A tyrosine, set in a loop between a glutamine and a phenylalanine, stood out at the binding site on the Pab N-terminal acetyltransferase from Halorhabdus. The site ran from this loop across several strands to a short helix, and a 70-residue minibinder was modelled against it. All structures were predictions, and computation rather than experiment decided whether a mutation strengthened binding, weakened it or left it alone.

Target sequence: MARPAVEIRDVRAADEPALRAIQRDVIDEPSPQLLGAATEGLAITRVAVDDQPVGYGFALVGDDTAYVPELAVASAHRRRGIGTALLDSIAERAGEAGATTLRLTVHADDERAKAFYRSCGFEEIARHQQYFATGSGVGIDLAKPL

Starting binder: SKEELEKKFVKFLEELEEEYLSLSPEKRKNSRFRYQELGEYLVSSAIHSGAGDKKKLKELQKRYNKTLKQ

The two are predicted to dock like this:
């Protein structure tokens, strides 16, 4: 029997505990305070649901640029295209809000994240020697035109 | 309202500052630029949303950035 399709929807306040659990599970350098802002309507925040929240992502939209601080899929639900669906949904909403560029930053050592975002149309635009608190600390700034 | 939205953005900028200050000295040094950028994006989002006074929000961003440089 085929696995049920995942729904992508806007965040609800009641999602917050589930999203914090996903954040603790999969985000290397989480921002609990930015996730709080995202759940209170200060960001474009999308949630992937399979009976319960299984992924999220959010973007902070400025004039021309939308920045994605976190994109997360629960470990048990990876390789189902959920990350792509979340990112596509965020990109669409950011474009509707007036952004012409979507940006994010990944660890320089994270080859899987780099490959994933390149497959989604992102390209490297900068490197920052001291960006992350862990690992090499190097952040790769990626951008996608919208 | 614009005032209520501004209060939320100010609250979360202050909480982001506290989050940074809760890090060990080594982690603060390594992540200072990241937190500067996150604060900048949060303020830009507030301005884009029409939340409050743009000049006040930019002044808050400057104070936030000064804290990070300590």
């Amino acid at each position: 029997m085929a696995r049920p399709a995942v729904e992508i929807r806007d965040v609800r306040a009641a999602d917050e505990p589930a999203l914090r659990a996903i954040q603790r599970d999969v985000i290397d350098e989480p921002s609990p305070q930015l996730l709080g802002a995202a759940t209170e309507g200060l960001a474009i925040t999308r949630v992937a649901v399979d009976d319960q929240p299984v992924g999220y992502g959010f973007a902070l939209v400025g004039d021309d640029t939308a920045y994605v601080p976190e994109l997360a899929v629960a470990s048990a639900h990876r390789r189902r295209g959920i990350g792509t669906a979340l990112l596509d949904s965020i990109a669409e909403r950011a474009g509707e809000a007036g952004a012409t560029t979507l940006r994010l930053t990944v660890h320089a050592d994270d080859e899987r994240a780099k490959a994933f975002y390149r497959s989604c149309g992102f390209e490297e635009i900068a490197r920052h020697q001291q960006y992350f608190a862990t690992g090499s600390g190097v952040g790769i700034d990626l951008a996608k035109p919208l | 309202s614009k005032e209520e939205l501004e209060k939320k953005f100010v609250k979360f900028l202050e909480e982001l500052e506290e989050e940074y200050l809760s890090l060990s000295p080594e982690k603060r040094k390594n992540s200072r630029f990241r937190y500067q950028e996150l604060g900048e994006y949060l303020v830009s989002s507030a301005i884009h949303s029409g939340a409050g006074d743009k000049k006040k929000l930019k002044e808050l961003q400057k104070r936030y950035n000064k804290t990070l440089k300590q």

The binder's first helix lay along target Ser31 to Leu42. Its second reached from the loop around target Tyr131 to the strand bearing target Leu60. Each trial mutated the running best, initially the starting design. Residues below belong to the binder unless assigned to the target.

Trial 1 put serine in place of Leu16, histidine in place of Glu19 and tyrosine in place of Asn30, and ranked far worse. Leu16 had packed against target Leu34, whereas the small, polar serine bonded to target Gln33. His19 lost the glutamate's hydrogen bonds to target Ser31 and the Gln33 backbone. Tyr30 lay against target Gln130, Phe132 and Ala133 but gave up a hydrogen bond to Gln130. Any of these losses could have contributed.

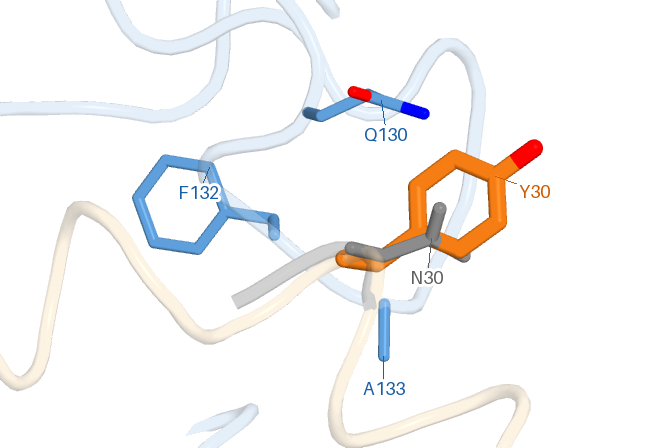
Tyrosine (orange, new) in place of Asn30 (gray, old), with target Gln130, Phe132 and Ala133 (blue). In every panel, a dashed line is a polar contact in that particular model; the text counts only contacts that most of the models share.

With leucine in place of Phe12 and alanine in place of Lys27, trial 2 left predicted binding essentially unchanged. The phenylalanine had covered target Gly36, Ala37, Glu40 and Leu42, while leucine settled on target Gln33, Leu34 and Ala37. Ala27 only grazed target Ala133, where lysine had packed. A smaller hydrophobic residue apparently sufficed at position 12.

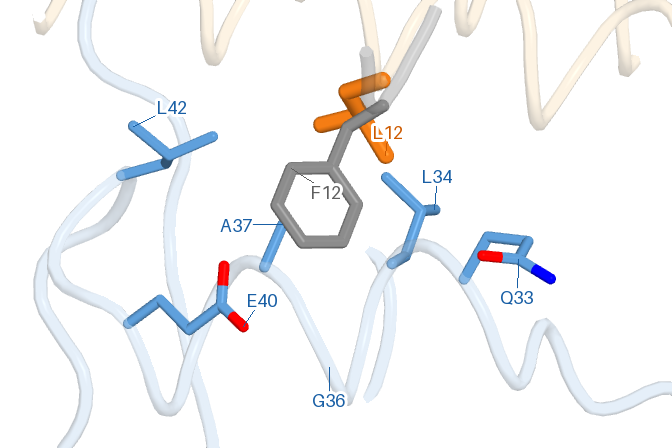
Leucine in place of Phe12, with target Gln33, Leu34, Gly36, Ala37, Glu40 and Leu42.

Trial 3, valine in place of both Glu15 and Arg34, was predicted to impair binding severely. Val15 still rested on target Gln33. Val34 kept contact with target Tyr131 but lost the arginine's packing on target Phe132 and its hydrogen bond to the target Glu29 backbone. The shortened reach at position 34 seemed the likelier cause.

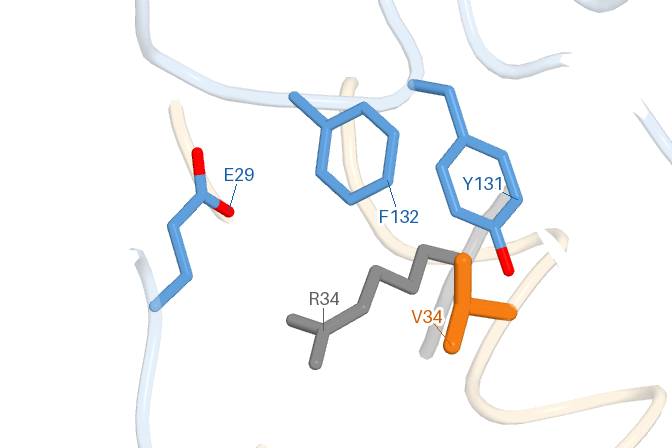
Valine in place of Arg34, with target Glu29, Tyr131 and Phe132.

Trial 4 combined asparagine in place of Glu19, tyrosine in place of Lys27 and asparagine in place of Lys29, and underperformed in silico. Asn19 touched target Gln33 without the glutamate's hydrogen bonds, and Leu16 came away from target Leu34. Tyr27 added a hydrogen bond to target Glu29, which evidently did not compensate. Position 29 had little contact to lose.

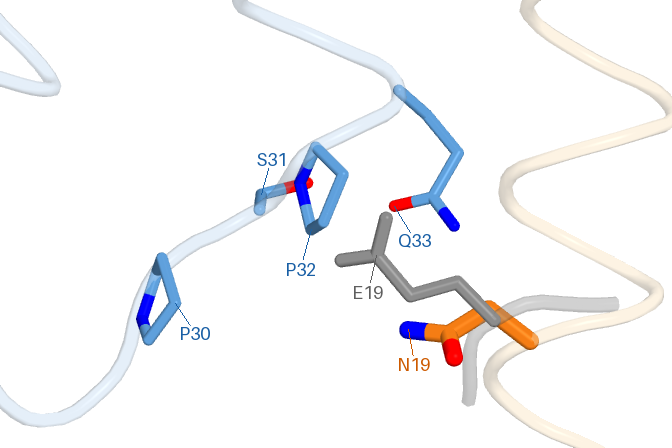
Asparagine in place of Glu19, with target Pro30, Ser31, Pro32 and Gln33.

Arginine in place of Glu19 and asparagine in place of Leu42 made trial 5 rank far worse. The variant could not be placed reliably on the target, so its contacts were unknown. Arginine could not have accepted hydrogen bonds as the glutamate did. Binder Leu42 had only skimmed the target, but a polar replacement might have disturbed the binder's own packing.

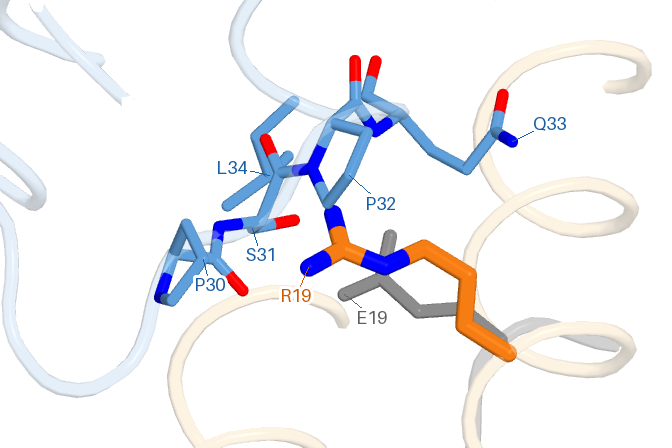
Arginine in place of Glu19, laid onto the earlier design's pose, with target Pro30 through Leu34.

In trial 6, tyrosine in place of Phe12 and alanine in place of Arg34 were expected to hurt considerably. Tyr12 kept the ring's packing and added hydrogen bonds to target Glu40 and the Gly36 backbone. Ala34, like valine before it, touched target Tyr131 but lost Phe132 and Glu29. This again pointed to the arginine, although the tyrosine's effect could not be separated.

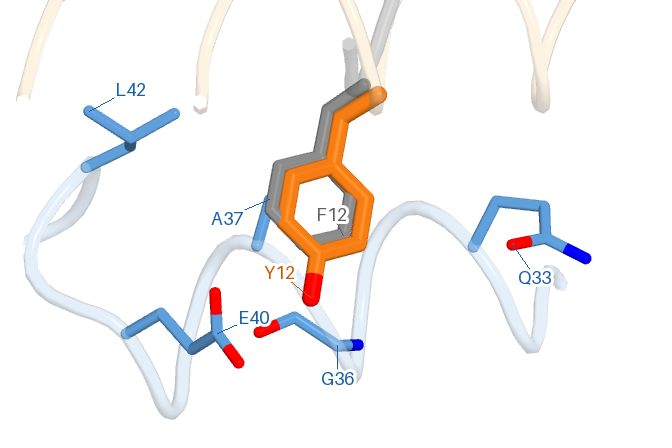
Tyrosine in place of Phe12, with target Gln33, Gly36, Ala37, Glu40 and Leu42.

Trial 7 introduced lysine in place of both Glu37 and Ser44, and ranked about the same. Glu37 had hydrogen-bonded to target Tyr131 while sitting near the like-charged target Asp141. Lysine removed that repulsion but hardly engaged the target. Lys44 formed a salt bridge with target Asp63, while Asn30 lost its hydrogen bonds, so gains and losses may have cancelled.

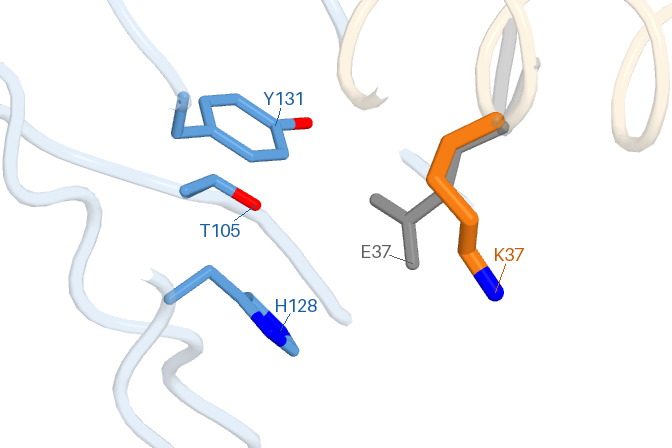
Lysine in place of Glu37, with target Thr105, His128 and Tyr131.

Trial 8 put arginine in place of both Asn30 and Glu37, and was predicted to improve binding. Arg37 formed a salt bridge with target Asp141, hydrogen-bonded to target His128 and packed on target Tyr131, despite the nearby positive charge of target Arg103. Its long side chain and flat, hydrogen-donating tip plausibly achieved what lysine had not. Arg30 exchanged bonds to target Gln130 and Tyr131 for bonds to the backbone of target Ala133 and Gly135. Both mutations entered the running best.

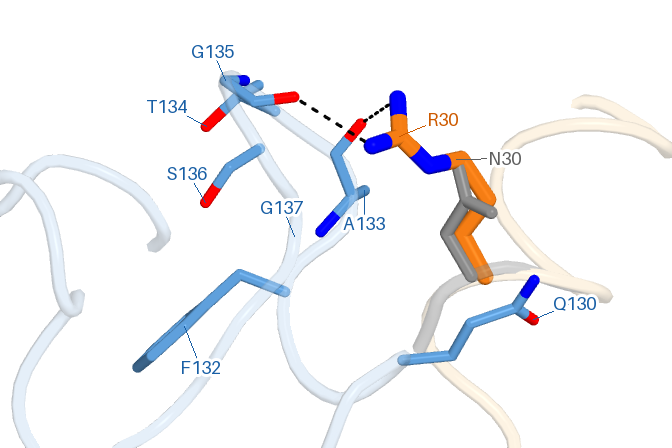
Arginine in place of Asn30, with target Gln130 and Phe132 through Gly137.

Predicted binding fell sharply in trial 9, with methionine in place of Glu19, glutamate in place of Arg37 and threonine in place of Leu42. Met19 packed on target Ser31 and Gln33 but made no hydrogen bonds. Glu37 paired with target Arg103, yet again faced target Asp141 with the same charge. Thr42, like the leucine, scarcely touched target Leu60. Positions 19 and 37 both offered plausible explanations.

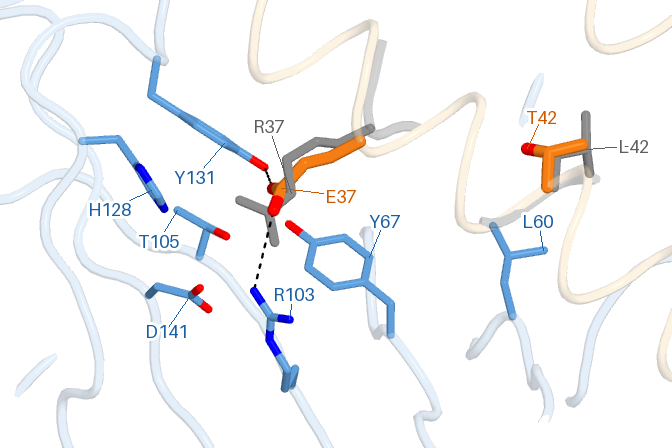
Glutamate in place of Arg37 and threonine in place of Leu42, with target Leu60, Tyr67, Arg103, Thr105, His128, Tyr131 and Asp141.

Trial 10, isoleucine in place of Phe33 and glutamate in place of Ser45, performed on a par with the running best in silico. Ile33 kept target Tyr131 but lost the ring's contact with target His128. Glu45 stayed against target Leu60 and added hydrogen bonding to the target Val61 backbone, perhaps offsetting that loss.

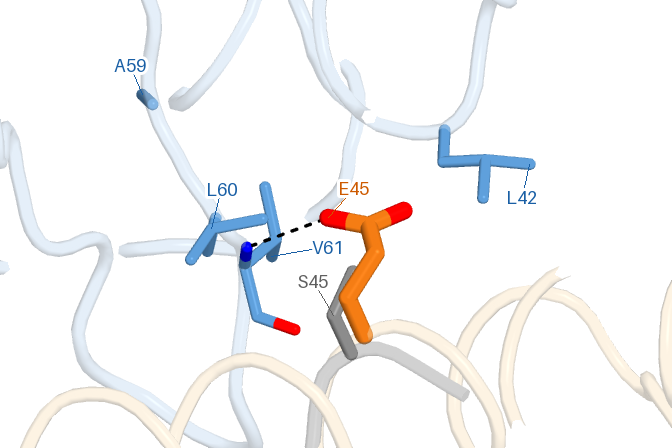
Glutamate in place of Ser45, with target Leu42, Ala59, Leu60 and Val61.

Trial 11 brought tryptophan in place of Phe9, arginine in place of Glu15 and methionine in place of Arg30, and outperformed the running best in silico. Trp9 and Arg15 kept their predecessors' partners, target Leu42 and Gln33 respectively. Met30 traded backbone hydrogen bonds for packing on target Gln130 alongside Ala133, suggesting that a flexible nonpolar chain suited this loop. Elsewhere, Lys11 replaced Lys8 in a salt bridge with target Glu40, and Ser45 bonded to the target Val61 backbone. No single mutation could be credited, and all three were carried forward.

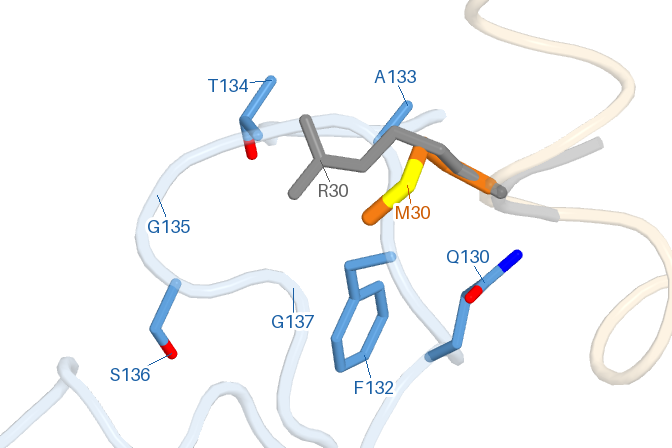
Methionine in place of Arg30, with target Gln130 and Phe132 through Gly137.

Phenylalanine in place of Trp9, tryptophan in place of Tyr35 and glutamine in place of Ser49 left the ranking about level in trial 12. Either ring at position 9 packed on target Leu42, and position 35 remained peripheral. Gln49 reached the target Leu42 backbone with a new hydrogen bond, while Ser45 and His48 lost bonds to target Val61 and Asp63.

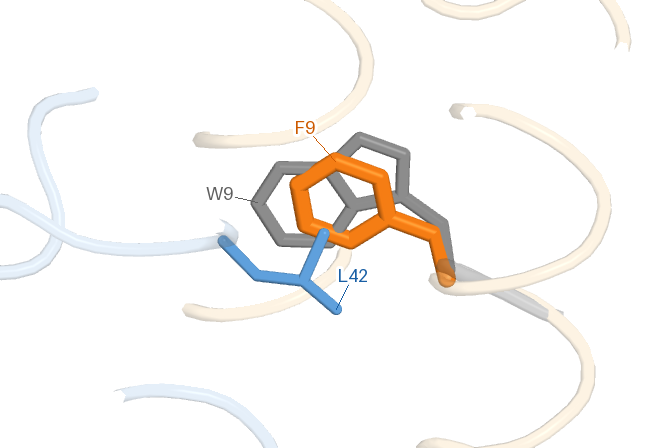
Phenylalanine in place of Trp9, with target Leu42.

Trial 13 tested glycine in place of Arg15 and glutamate in place of Lys29, with no clear change in predicted binding. Gly15 gave up most of the contact with target Gln33, so the arginine appeared dispensable here. Position 29 bonded to target Gln130 through its own backbone, which probably explained its tolerance of a reversed charge.

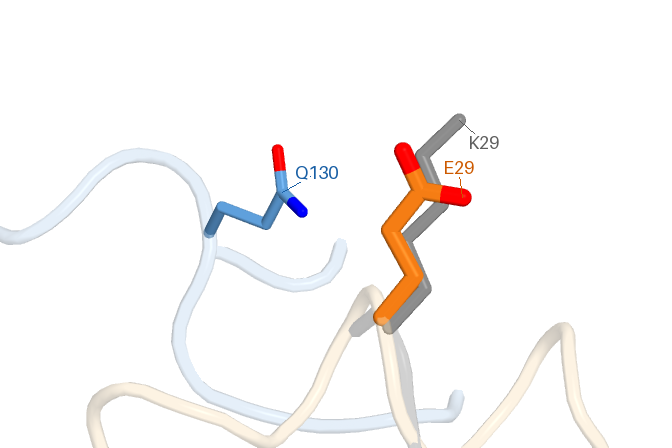
Glutamate in place of Lys29, with target Gln130.

In trial 14, phenylalanine in place of Trp9 and valine in place of Tyr41 were expected neither to help nor to hurt. Phe9 again met target Leu42. Valine retained the tyrosine's hydrophobic partners, target Leu60 and Tyr67, and Arg37 gained contacts with target Tyr67 and Thr105, possibly using the vacated space.

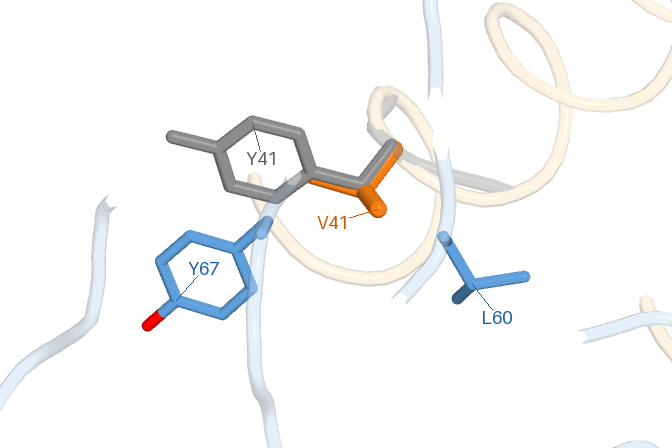
Valine in place of Tyr41, with target Leu60 and Tyr67.

Trial 15 paired valine in place of Tyr41 with glutamate in place of Ser45, and ranked far worse. Both positions kept their partners, but Leu16 lost target Leu34, and Lys8 and Lys29 lost hydrogen bonds to target Glu40 and Gln130. Since Val41 had just been tolerated, Glu45 or the combination was suspect, though the local contacts did not show why.

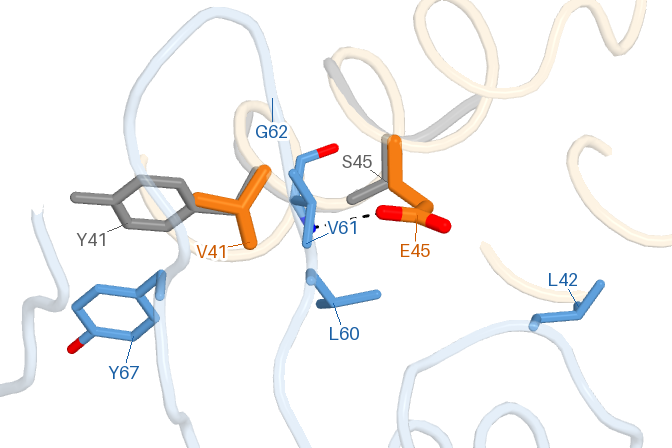
Glutamate in place of Ser45 and valine in place of Tyr41, with target Leu42, Leu60, Val61, Gly62 and Tyr67.

Predicted binding was reduced in trial 16, by glycine in place of Arg15, glutamate in place of Ser45 and glutamine in place of Ser49. Gly15 and Gln49 made only glancing contacts, and Lys8 lost target Glu40 and Leu42. Glu45 added packing on target Val61, but serine had already supplied the backbone bond there. The other two mutations had each appeared in neutral trials, again casting suspicion on Glu45.

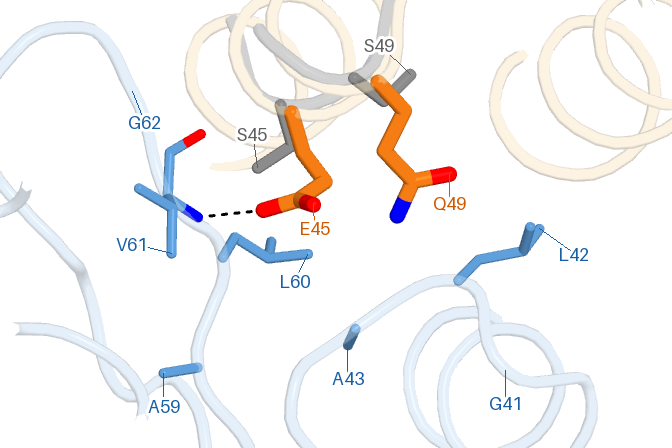
Glutamate in place of Ser45 and glutamine in place of Ser49, with target Gly41 through Ala43 and Ala59 through Gly62.

Trial 17, with methionine in place of Leu16 and aspartate in place of both Glu19 and Ser45, underperformed badly in silico. Met16 kept target Leu34, and Asp45 kept target Leu60 and Val61. Asp19 bonded to the backbone of target Gln33 and Leu34 but lost the hydrogen bond to target Ser31, while Leu38 came off target Leu34. The shorter acid may have shifted the fit, though Asp45 could also have been responsible.

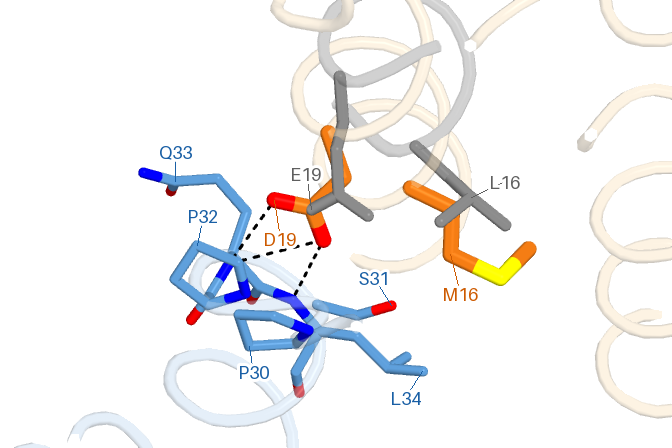
Aspartate in place of Glu19 and methionine in place of Leu16, with target Pro30 through Leu34.

Trial 18 applied isoleucine in place of Phe33 and glutamate in place of Ser45 to the running best, and was predicted to impair binding greatly. Ile33 lost target His128, Glu45 packed on target Leu60 and Val61 without the serine's hydrogen bond, and Leu16 lost target Leu34. The same pair had been neutral in trial 10, where it added a bond to target Val61. Its effect evidently depended on the surrounding sequence.

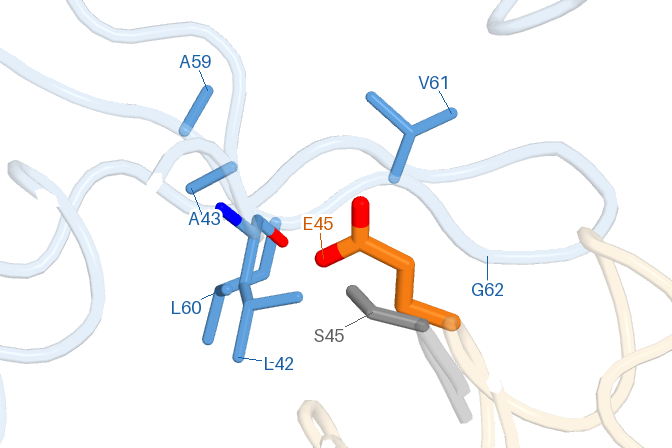
Glutamate in place of Ser45, with target Leu42, Ala43 and Ala59 through Gly62.

The best design overall came from trial 11. It ranked better than the start, had a confidently predicted interface, and differed by Trp9, Arg15, Met30 and Arg37.

Final binder: SKEELEKKWVKFLERLEEEYLSLSPEKRKMSRFRYQRLGEYLVSSAIHSGAGDKKKLKELQKRYNKTLKQ

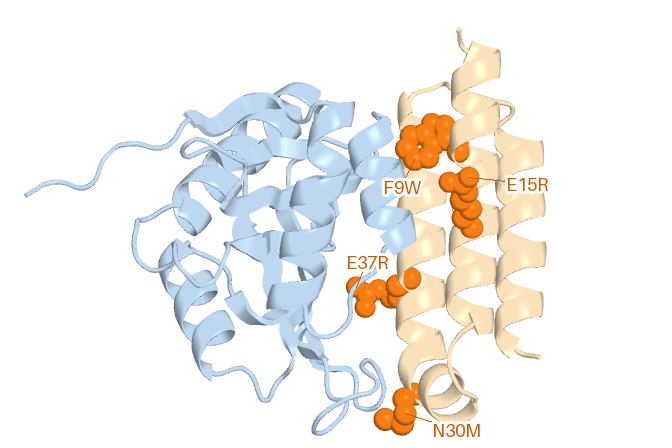
The final complex, with the target pale blue, the binder pale orange and the side chains that differ from the start as orange spheres.

The predictions favored a binder with Glu19 accepting hydrogen bonds from target Ser31 and the Gln33 backbone, Arg34 spanning target Glu29, Tyr131 and Phe132, and Arg37 paired with target Asp141. Between and around these, they favored hydrophobic side chains: an aromatic ring at 9 against target Leu42, phenylalanine or leucine at 12, leucines at 16 and 38 on target Leu34, and tyrosine at 41 over target Leu60 and Tyr67, where valine was tolerated in only one setting. Methionine at 30 and phenylalanine at 33 suited the target's Tyr131 loop, and Ser45 and His48 bonded to the backbone of target Val61 and Gly62. Positions 15 and 29 appeared permissive. Although mutations were always tested in combination, the predictions argued against replacing Glu19, shortening Arg34, making binder Leu42 polar, returning glutamate to position 37, or placing an acid at 45 once serine had its backbone bond.